The target was a DUF6673 domain-containing protein from Eubacteriales, and the sequence used may represent one domain of it.

Target sequence: MIEVVLQGQTLKANLLNPEVSKRYEDGFDKVVKTFNEAAKCERGSDGIRMQCQAVIDYVTDIFGEEQAKKVFGESTDLLECMDILEEMYDIYEKHVTPKVTEKKQELIDRFSK

The site was a helical surface. Target residues Y24, F28, V32, F35, L78, M82, L85 and Y89 supplied its hydrophobic and aromatic side chains. These were accompanied by the acidic E25, D29, E86, E87, D90 and E93, and by a more mixed group comprising K33, N36, A39, K40 and Q51.

The starting design was an 83-residue minibinder that met this site mainly through helices 1 and 3.

Starting sequence: RRRRARRGSFRYRIGRRLAAMMLSAFRQRNPNASPRAVRLFEEIAERMAESGSRAHFRIALLLMNFDRPLDEDDLRAIKAELD

Structure prediction before any mutation:
Amino acid sequence: MIEVVLQGQTLKANLLNPEVSKRYEDGFDKVVKTFNEAAKCERGSDGIRMQCQAVIDYVTDIFGEEQAKKVFGESTDLLECMDILEEMYDIYEKHVTPKVTEKKQELIDRFSK
Amino acid sequence: RRRRARRGSFRYRIGRRLAAMMLSAFRQRNPNASPRAVRLFEEIAERMAESGSRAHFRIALLLMNFDRPLDEDDLRAIKAELD
């Protein structure tokens, strides 16, 4: 389990599990596609709803409904959802890569000449 | 040389998709853009696609949600923000 911070909330997911990692990458791509489709909506409120729901669904798919509720609260808006998507874009570099690098360095120190 | 996302990586794939979508949206919203404006926007989109940076991703999200045409002054300001 890897700890991640989204909008000040600490969440946990098994981000080094291959199926979770694939779901993260594929889900992110789907959200981006939905943002593009939302731009085509004639009614602006429909586009906002599509984008917000896509981000909510994405965070829910990775962290589960209980943890997602901590992030979004009782209601959200497009600007918050865009911030959250930006944070999701960075979670591997911010929270996963440092732990992997730490482990590699420990092994290098132990076995290097 | 400027650092860029590795080919085949998640960030590179997202960047290429964003660039394609941004260009499509720009042409739809700016049908009368000058050739210079089009070239400037293409440069912006390509640079953002290559970087893979979080800051550039944020700018891309904002541009996809922009509800008015972009003129050359807007594009110069955006290009300056990429630096």

All structures and binding outcomes described here were computed, not measured. At each step, one or more substitutions were made in the best binder so far, termed the incumbent, and the variant was compared with it.

## Step 1: L62I and N65Q

Relative to the starting design, L62I with N65Q gave a poorer predicted binder. In helix 3, binder L62 had packed against target M82, and binder N65 had hydrogen-bonded to target Q51. The variant could not be placed reliably on the target. Branching nearer the backbone at position 62 or a longer amide at position 65 may have spoiled the fit, and neither substitution was kept.

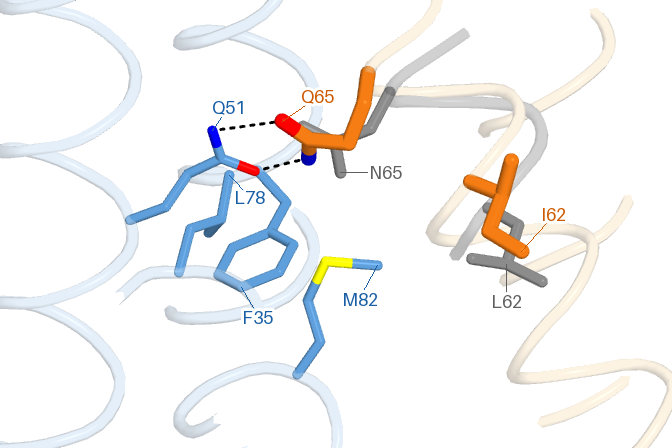
L62I and N65Q are shown with target F35, Q51, L78 and M82, with old side chains in gray, new ones in orange and target residues in blue. In every panel, a dashed line is a polar contact in that particular model; some don't hold up in repeat predictions, and the text doesn't count them.

## Step 2: R4V and D67P

Together, R4V and D67P pushed predicted binding upward. Both positions lay in loops, without steady target contact before or after. Elsewhere, binder R3 gained a salt bridge to target E93, and binder R54 stopped packing on target E87. Proline may have stiffened its loop, but the contacts offered no clear explanation. The variant became the incumbent.

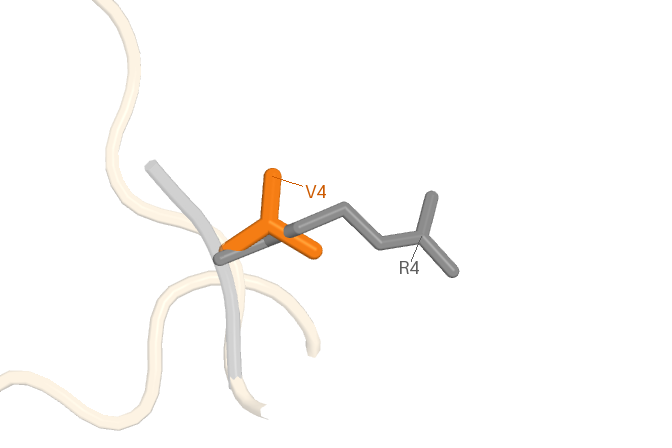
R4V is shown, with no target residue near enough to be drawn.

## Step 3: F57L

When F57L was introduced, the computed verdict was essentially no change. Binder F57, in helix 3, had packed on target F28, L85, E86 and Y89. Leucine retained all but L85, and binder R54 regained target E87. A smaller nonpolar side chain apparently sufficed here, but the incumbent stood.

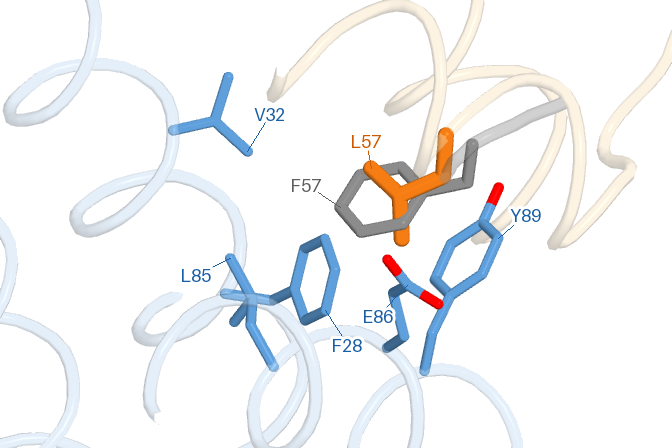
F57L is shown with target F28, V32, L85, E86 and Y89.

## Step 4: F57L and R58A

Compared with the incumbent, F57L with R58A made a far poorer predicted binder and was discarded. No dependable pose emerged. Because F57L alone had been tolerated, the loss pointed to R58A, at least alongside leucine. Binder R58 had packed on target E86, and alanine lacked both its reach and a charge complementary to that acidic region.

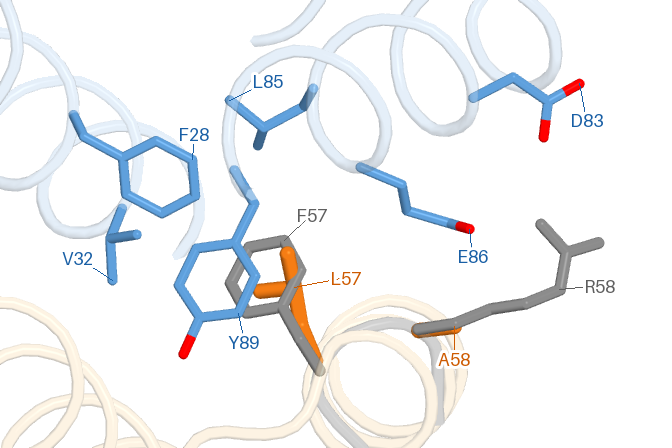
F57L and R58A are shown with target F28, D83, L85, E86 and Y89.

## Step 5: S24D, Q28F and M64F

The combination of S24D, Q28F and M64F raised predicted binding. In helix 1, binder S24 had made no steady contact, whereas aspartate hydrogen-bonded to target N36 and formed a salt bridge with target K40. Binder Q28 had only grazed that lysine, and phenylalanine packed against it. In helix 3, binder F64 kept methionine's contact with target F35 and added N36.

These gains plausibly outweighed the loss of binder R3's bridge to target E93 and binder L62's packing on target M82, although individual contributions were unresolved. All three substitutions entered the incumbent.

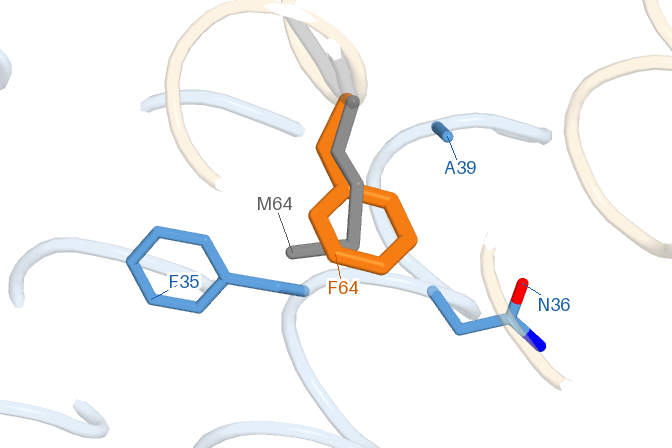
M64F is shown with target F35, N36 and A39.

## Step 6: L18F and R54Y

With L18F and R54Y introduced, the prediction was severe impairment. In helix 1, binder F18 packed on target V32, which leucine had only brushed. In helix 3, tyrosine gave up arginine's salt bridges to target E86 and D90, instead hydrogen-bonding to the M82 backbone and packing on L85, E86 and Y89. Binder F57 meanwhile lost target F28, L85 and E86. The added rings may have crowded it out, compounding the loss of charge pairing. The pair was dropped.

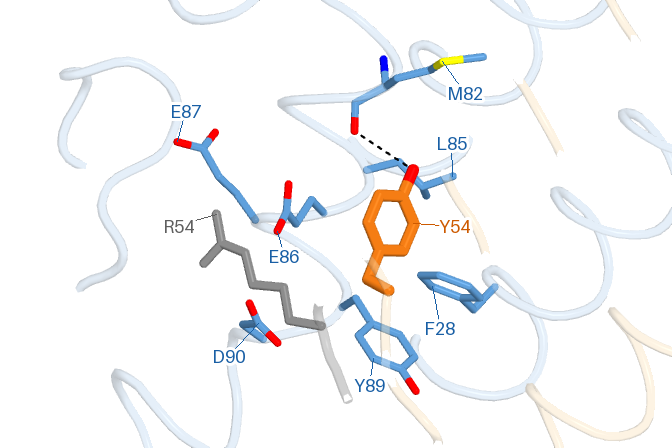
R54Y is shown with target F28, M82, L85, E86, Y89 and D90.

## Step 7: R54E

Relative to the incumbent, R54E yielded a weaker predicted binder. Glutamate still packed on target E86 and D90, but placed a negative charge beside carboxylates that arginine had bridged. Binder R11 also lost its bridge to target E93, although binder R58 gained one to target D83. The result suggested that charge mattered at this position, and R54 was retained.

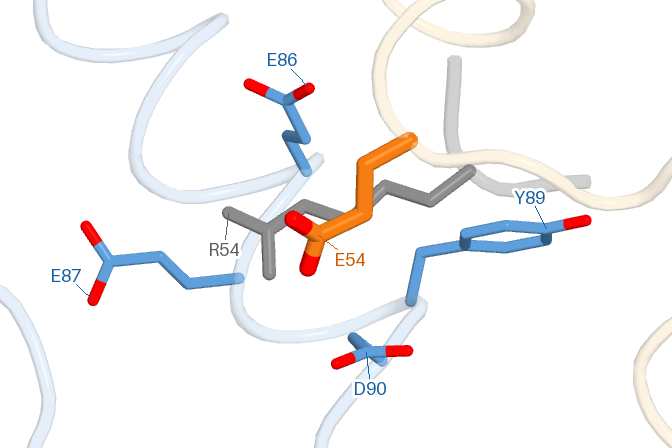
R54E is shown with target E86, E87, Y89 and D90.

## Step 8: R17K and M21I

R17K and M21I, both in helix 1, pushed predicted binding downward. Binder R17 had lain near the like charge of target K33, whereas lysine formed a salt bridge with target D29. However, binder M21 had spanned target V32, K33 and N36, and isoleucine reached only N36. Binder I14 also lost target D29. The shorter, branched side chain at position 21 may have cost more than the bridge supplied. Neither substitution was adopted.

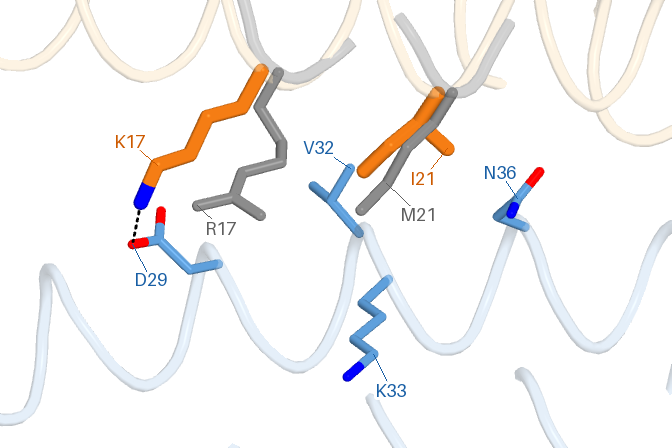
R17K and M21I are shown with target D29, V32, K33 and N36.

## Step 9: L61R

For L61R, the computed verdict was a large impairment. Binder L61, in helix 3, had nestled against target F35, M82 and L85, and the arginine variant had no credible binding pose. Burying a charge among these nonpolar side chains was probably too costly. Leucine stayed.

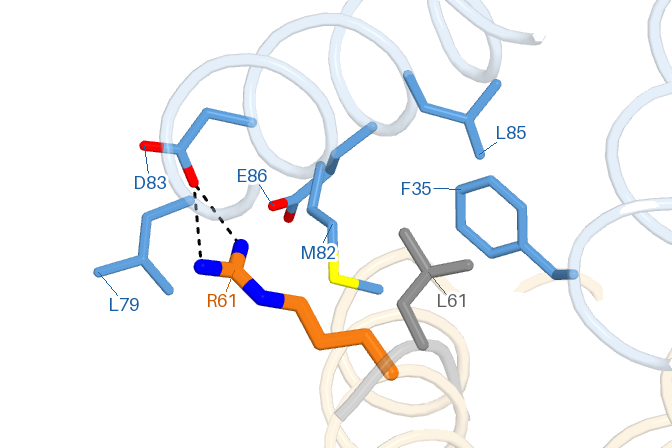
L61R is shown with target F35, M82, L85 and E86.

## Step 10: R54L and R58V

Against the incumbent, R54L with R58V produced a much poorer predicted binder. Binder R54 had bridged target E86 and D90, and binder R58 had bridged E86. Both replacements still packed on target E86, with leucine also touching Y89, but the salt bridges were gone. Nonpolar contact appeared to be a poor exchange for charge pairing here, and both arginines were kept.

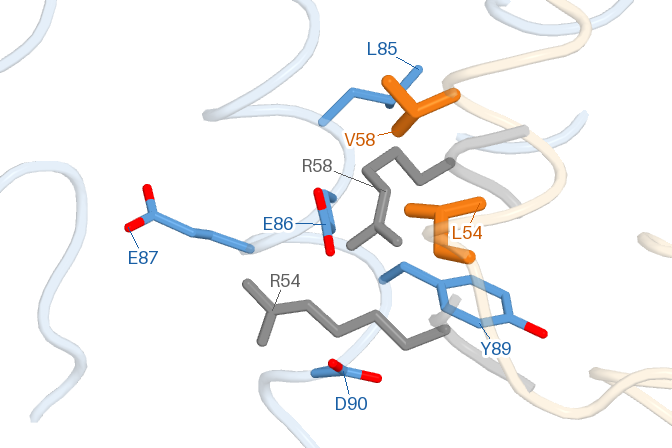
R54L and R58V are shown with target L85, E86, Y89 and D90.

## Step 11: F57H and N65Q

F57H and N65Q drove predicted binding sharply downward and were set aside. The modelled placement became uncertain. Histidine was more polar than the phenylalanine that had lain against target F28, L85, E86 and Y89, and glutamine may have been too long to reproduce the hydrogen bond to target Q51. N65Q had also featured in step 1, but in neither case alone.

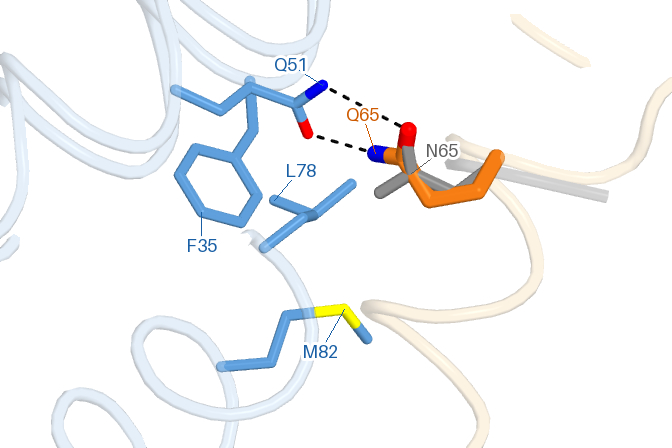
N65Q is shown with target F35, Q51, L78 and M82.

## Step 12: F64V

When F64V was introduced, predicted binding was impaired. Binder F64 had packed on target F35 and N36, whereas valine made only glancing contact with F35 and A39. Binder L62 regained target M82, but the position seemed to need a longer reach than valine offered. The incumbent was unchanged.

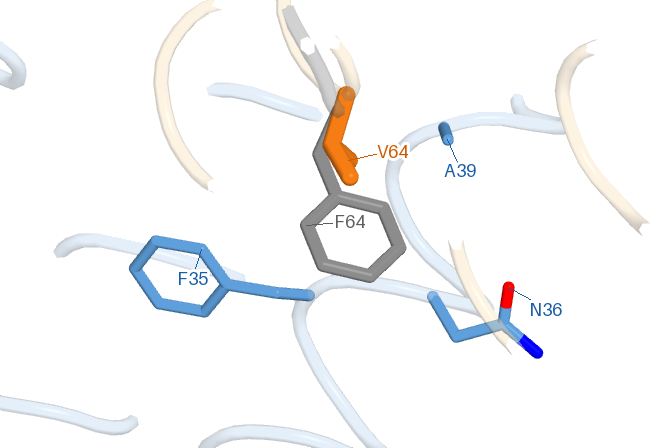
F64V is shown with target F35, N36 and A39.

## Step 13: R11D and F28A

Relative to the incumbent, R11D with F28A gave a far weaker predicted binder, for which no reliable complex was obtained. Binder R11, in helix 1, had hydrogen-bonded to the backbone of target Y89, packed on Y89 and E93, and bridged D90 and E93. Aspartate reversed that charge, while alanine removed the binder ring that had covered target K40. Either could have contributed, and both were discarded.

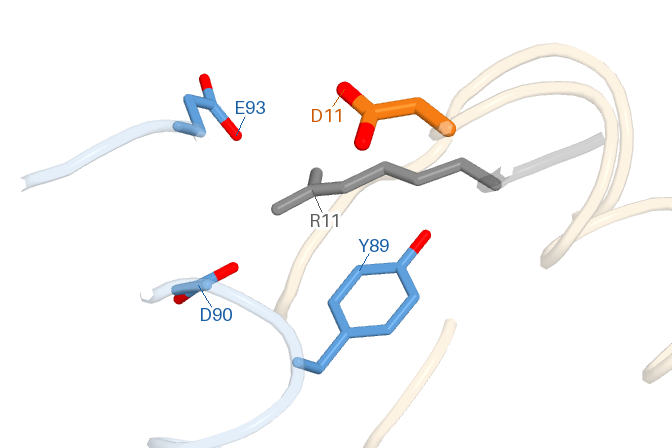
R11D is shown with target Y89, D90 and E93.

## Step 14: F57M

F57M left predicted binding about where it was. Methionine kept target F28 and Y89 but lost L85 and E86, while binder F10 gained contact with target Y89. As with leucine, nonpolar packing against the target's aromatic residues appeared sufficient. The incumbent kept F57.

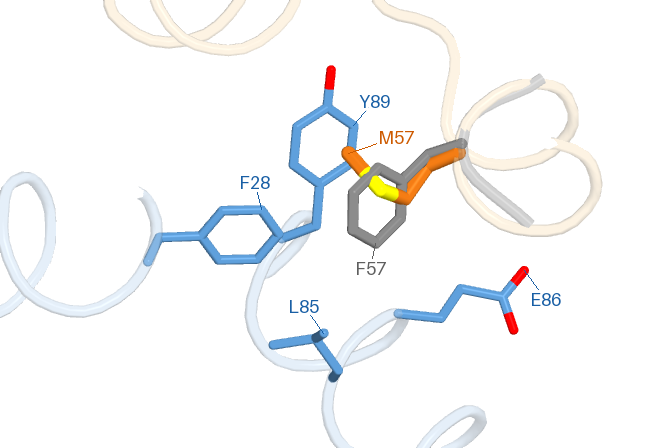
F57M is shown with target F28, L85, E86 and Y89.

## Step 15: R11L, R17H and L61N

With R11L, R17H and L61N, the computed verdict was severe impairment, and the pose was unresolved. Leucine could not bridge target D90 and E93, and asparagine brought a polar amide to the position facing target F35, M82 and L85. These costs probably exceeded any relief from removing arginine near target K33, though the effects were not separable. None was carried forward.

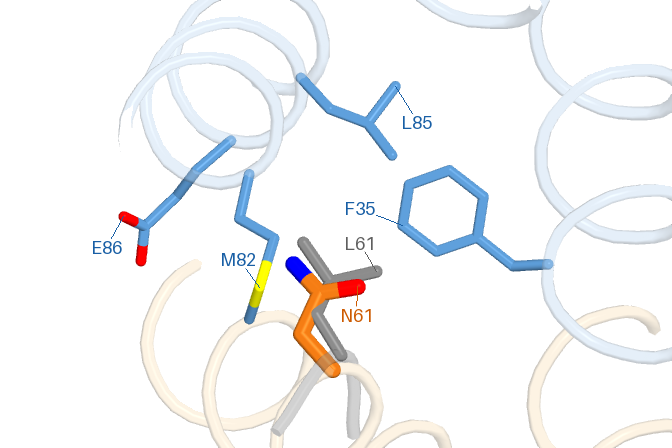
L61N is shown with target F35, M82, L85 and E86.

## Step 16: R11H and A25K

Compared with the incumbent, R11H with A25K made a poorer predicted binder. Histidine preserved the hydrogen bond to the target Y89 backbone and the packing on Y89 and E93, but not the salt bridges to D90 and E93. In helix 1, binder K25 packed on target A39, which alanine had scarcely reached. Binder D24 lost its hydrogen bond to target N36, and binder F64 lost target F35. Contacts gained elsewhere apparently did not compensate, and the incumbent stood.

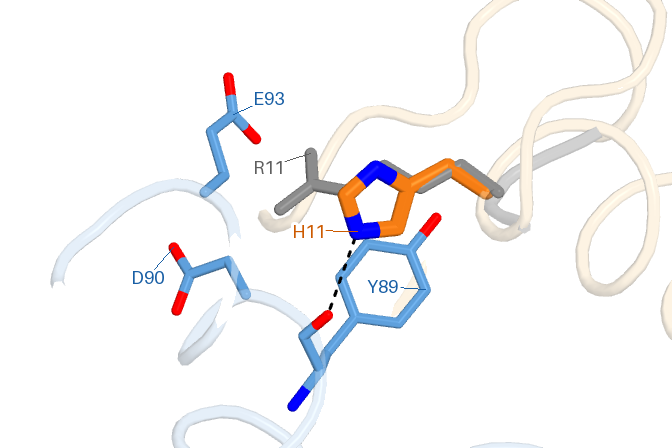
R11H is shown with target Y89, D90 and E93.

## Step 17: A25F, F28Y and F66M

A25F, F28Y and F66M together lowered predicted binding steeply. Binder F25 packed on target A39, binder Y28 kept the contact with target K40, and loop position 66 still made no steady contact. Binder F64 again lost target F35, perhaps crowded by the larger residue at position 25. The contacts did not account for so large a decline, and the variant was dropped.

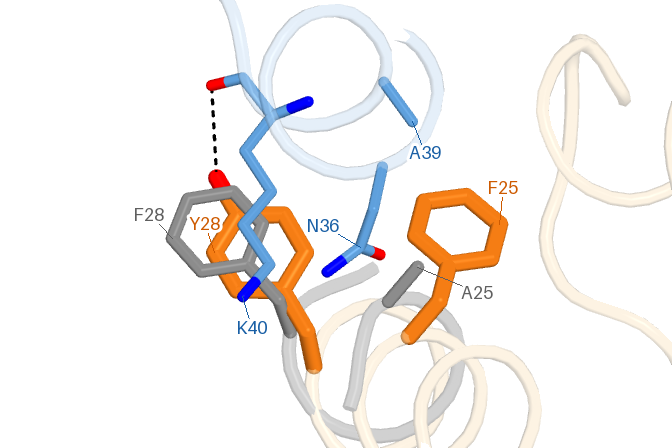
A25F and F28Y are shown with target N36, A39 and K40.

## Step 18: R17K and R29P

When R17K and R29P were introduced, the prediction was a large impairment. Binder K17 again bridged target D29, as did binder R13, but proline lost the packing of binder R29 on target A39. Binder D24's hydrogen bond to target N36 and binder F64's contact with target F35 also disappeared. Proline, which lacks a backbone amide hydrogen, may have distorted this end of helix 1. Neither substitution was kept.

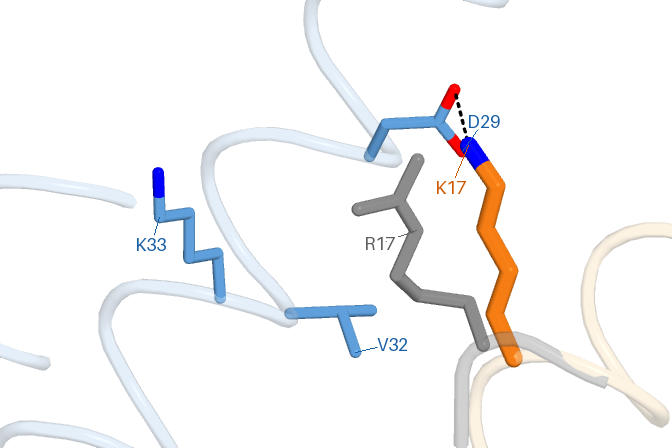
R17K is shown with target D29, V32 and K33.

## Step 19: M21E

Relative to the incumbent, M21E made a far better predicted binder. Glutamate preserved methionine's packing on target V32, K33 and N36 and added a hydrogen bond to N36, while binder R17 gained packing on target V32. Unlike isoleucine, glutamate apparently combined sufficient reach with a useful polar tip. Its charge may also have suited the nearby target K33, although no salt bridge was modelled. The substitution was adopted.

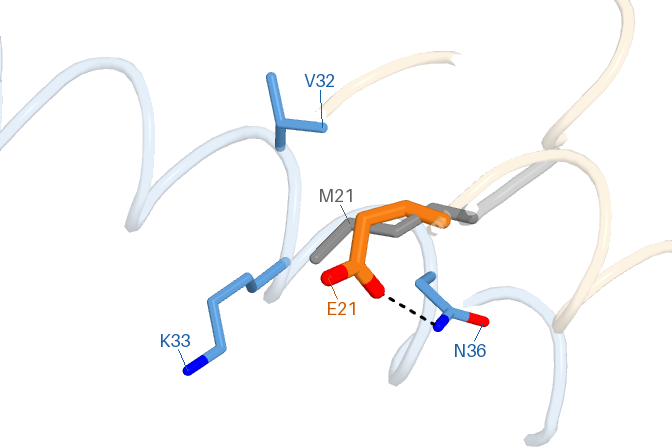
M21E is shown with target V32, K33 and N36.

## Final design and requirements of the site

The best design carried R4V, M21E, S24D, Q28F, M64F and D67P. It was predicted to bind far better than the start, with a confidently modelled interface.

Final sequence: RRRVARRGSFRYRIGRRLAAEMLDAFRFRNPNASPRAVRLFEEIAERMAESGSRAHFRIALLLFNFPRPLDEDDLRAIKAELD

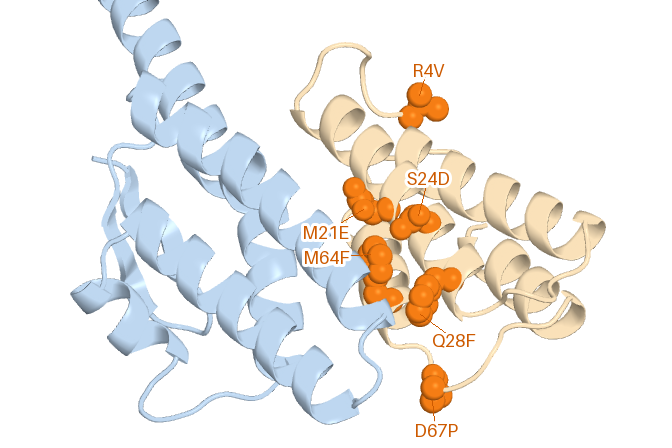
The final complex is shown with the target in pale blue, the binder in pale orange and side chains differing from the start as orange spheres.

The predictions favored a nonpolar center. Binder L61 faced target F35, M82 and L85, and position 64 did better with phenylalanine than valine against target F35 and N36. Position 57 accepted phenylalanine, leucine or methionine against target F28 and Y89. Binder F10, I14 and L18 extended the packing over target Y24, F28 and V32, but were not individually tested.

Along the target's acidic edge at E86, D90 and E93, the predictions favored arginine at binder positions 11, 54 and 58, with R54 tested most directly. Near target N36 and K40, they favored glutamate at position 21 and, as part of a combined change, aspartate at 24 and phenylalanine at 28. Binder N65 supplied a hydrogen bond to target Q51 that appeared worth preserving.

The predictions argued against a buried charge at position 61, an acid at 54 and a small side chain at 64. Less directly, they disfavored trading the arginine salt bridges for nonpolar packing, adding bulk at position 25 and placing proline in helix 1.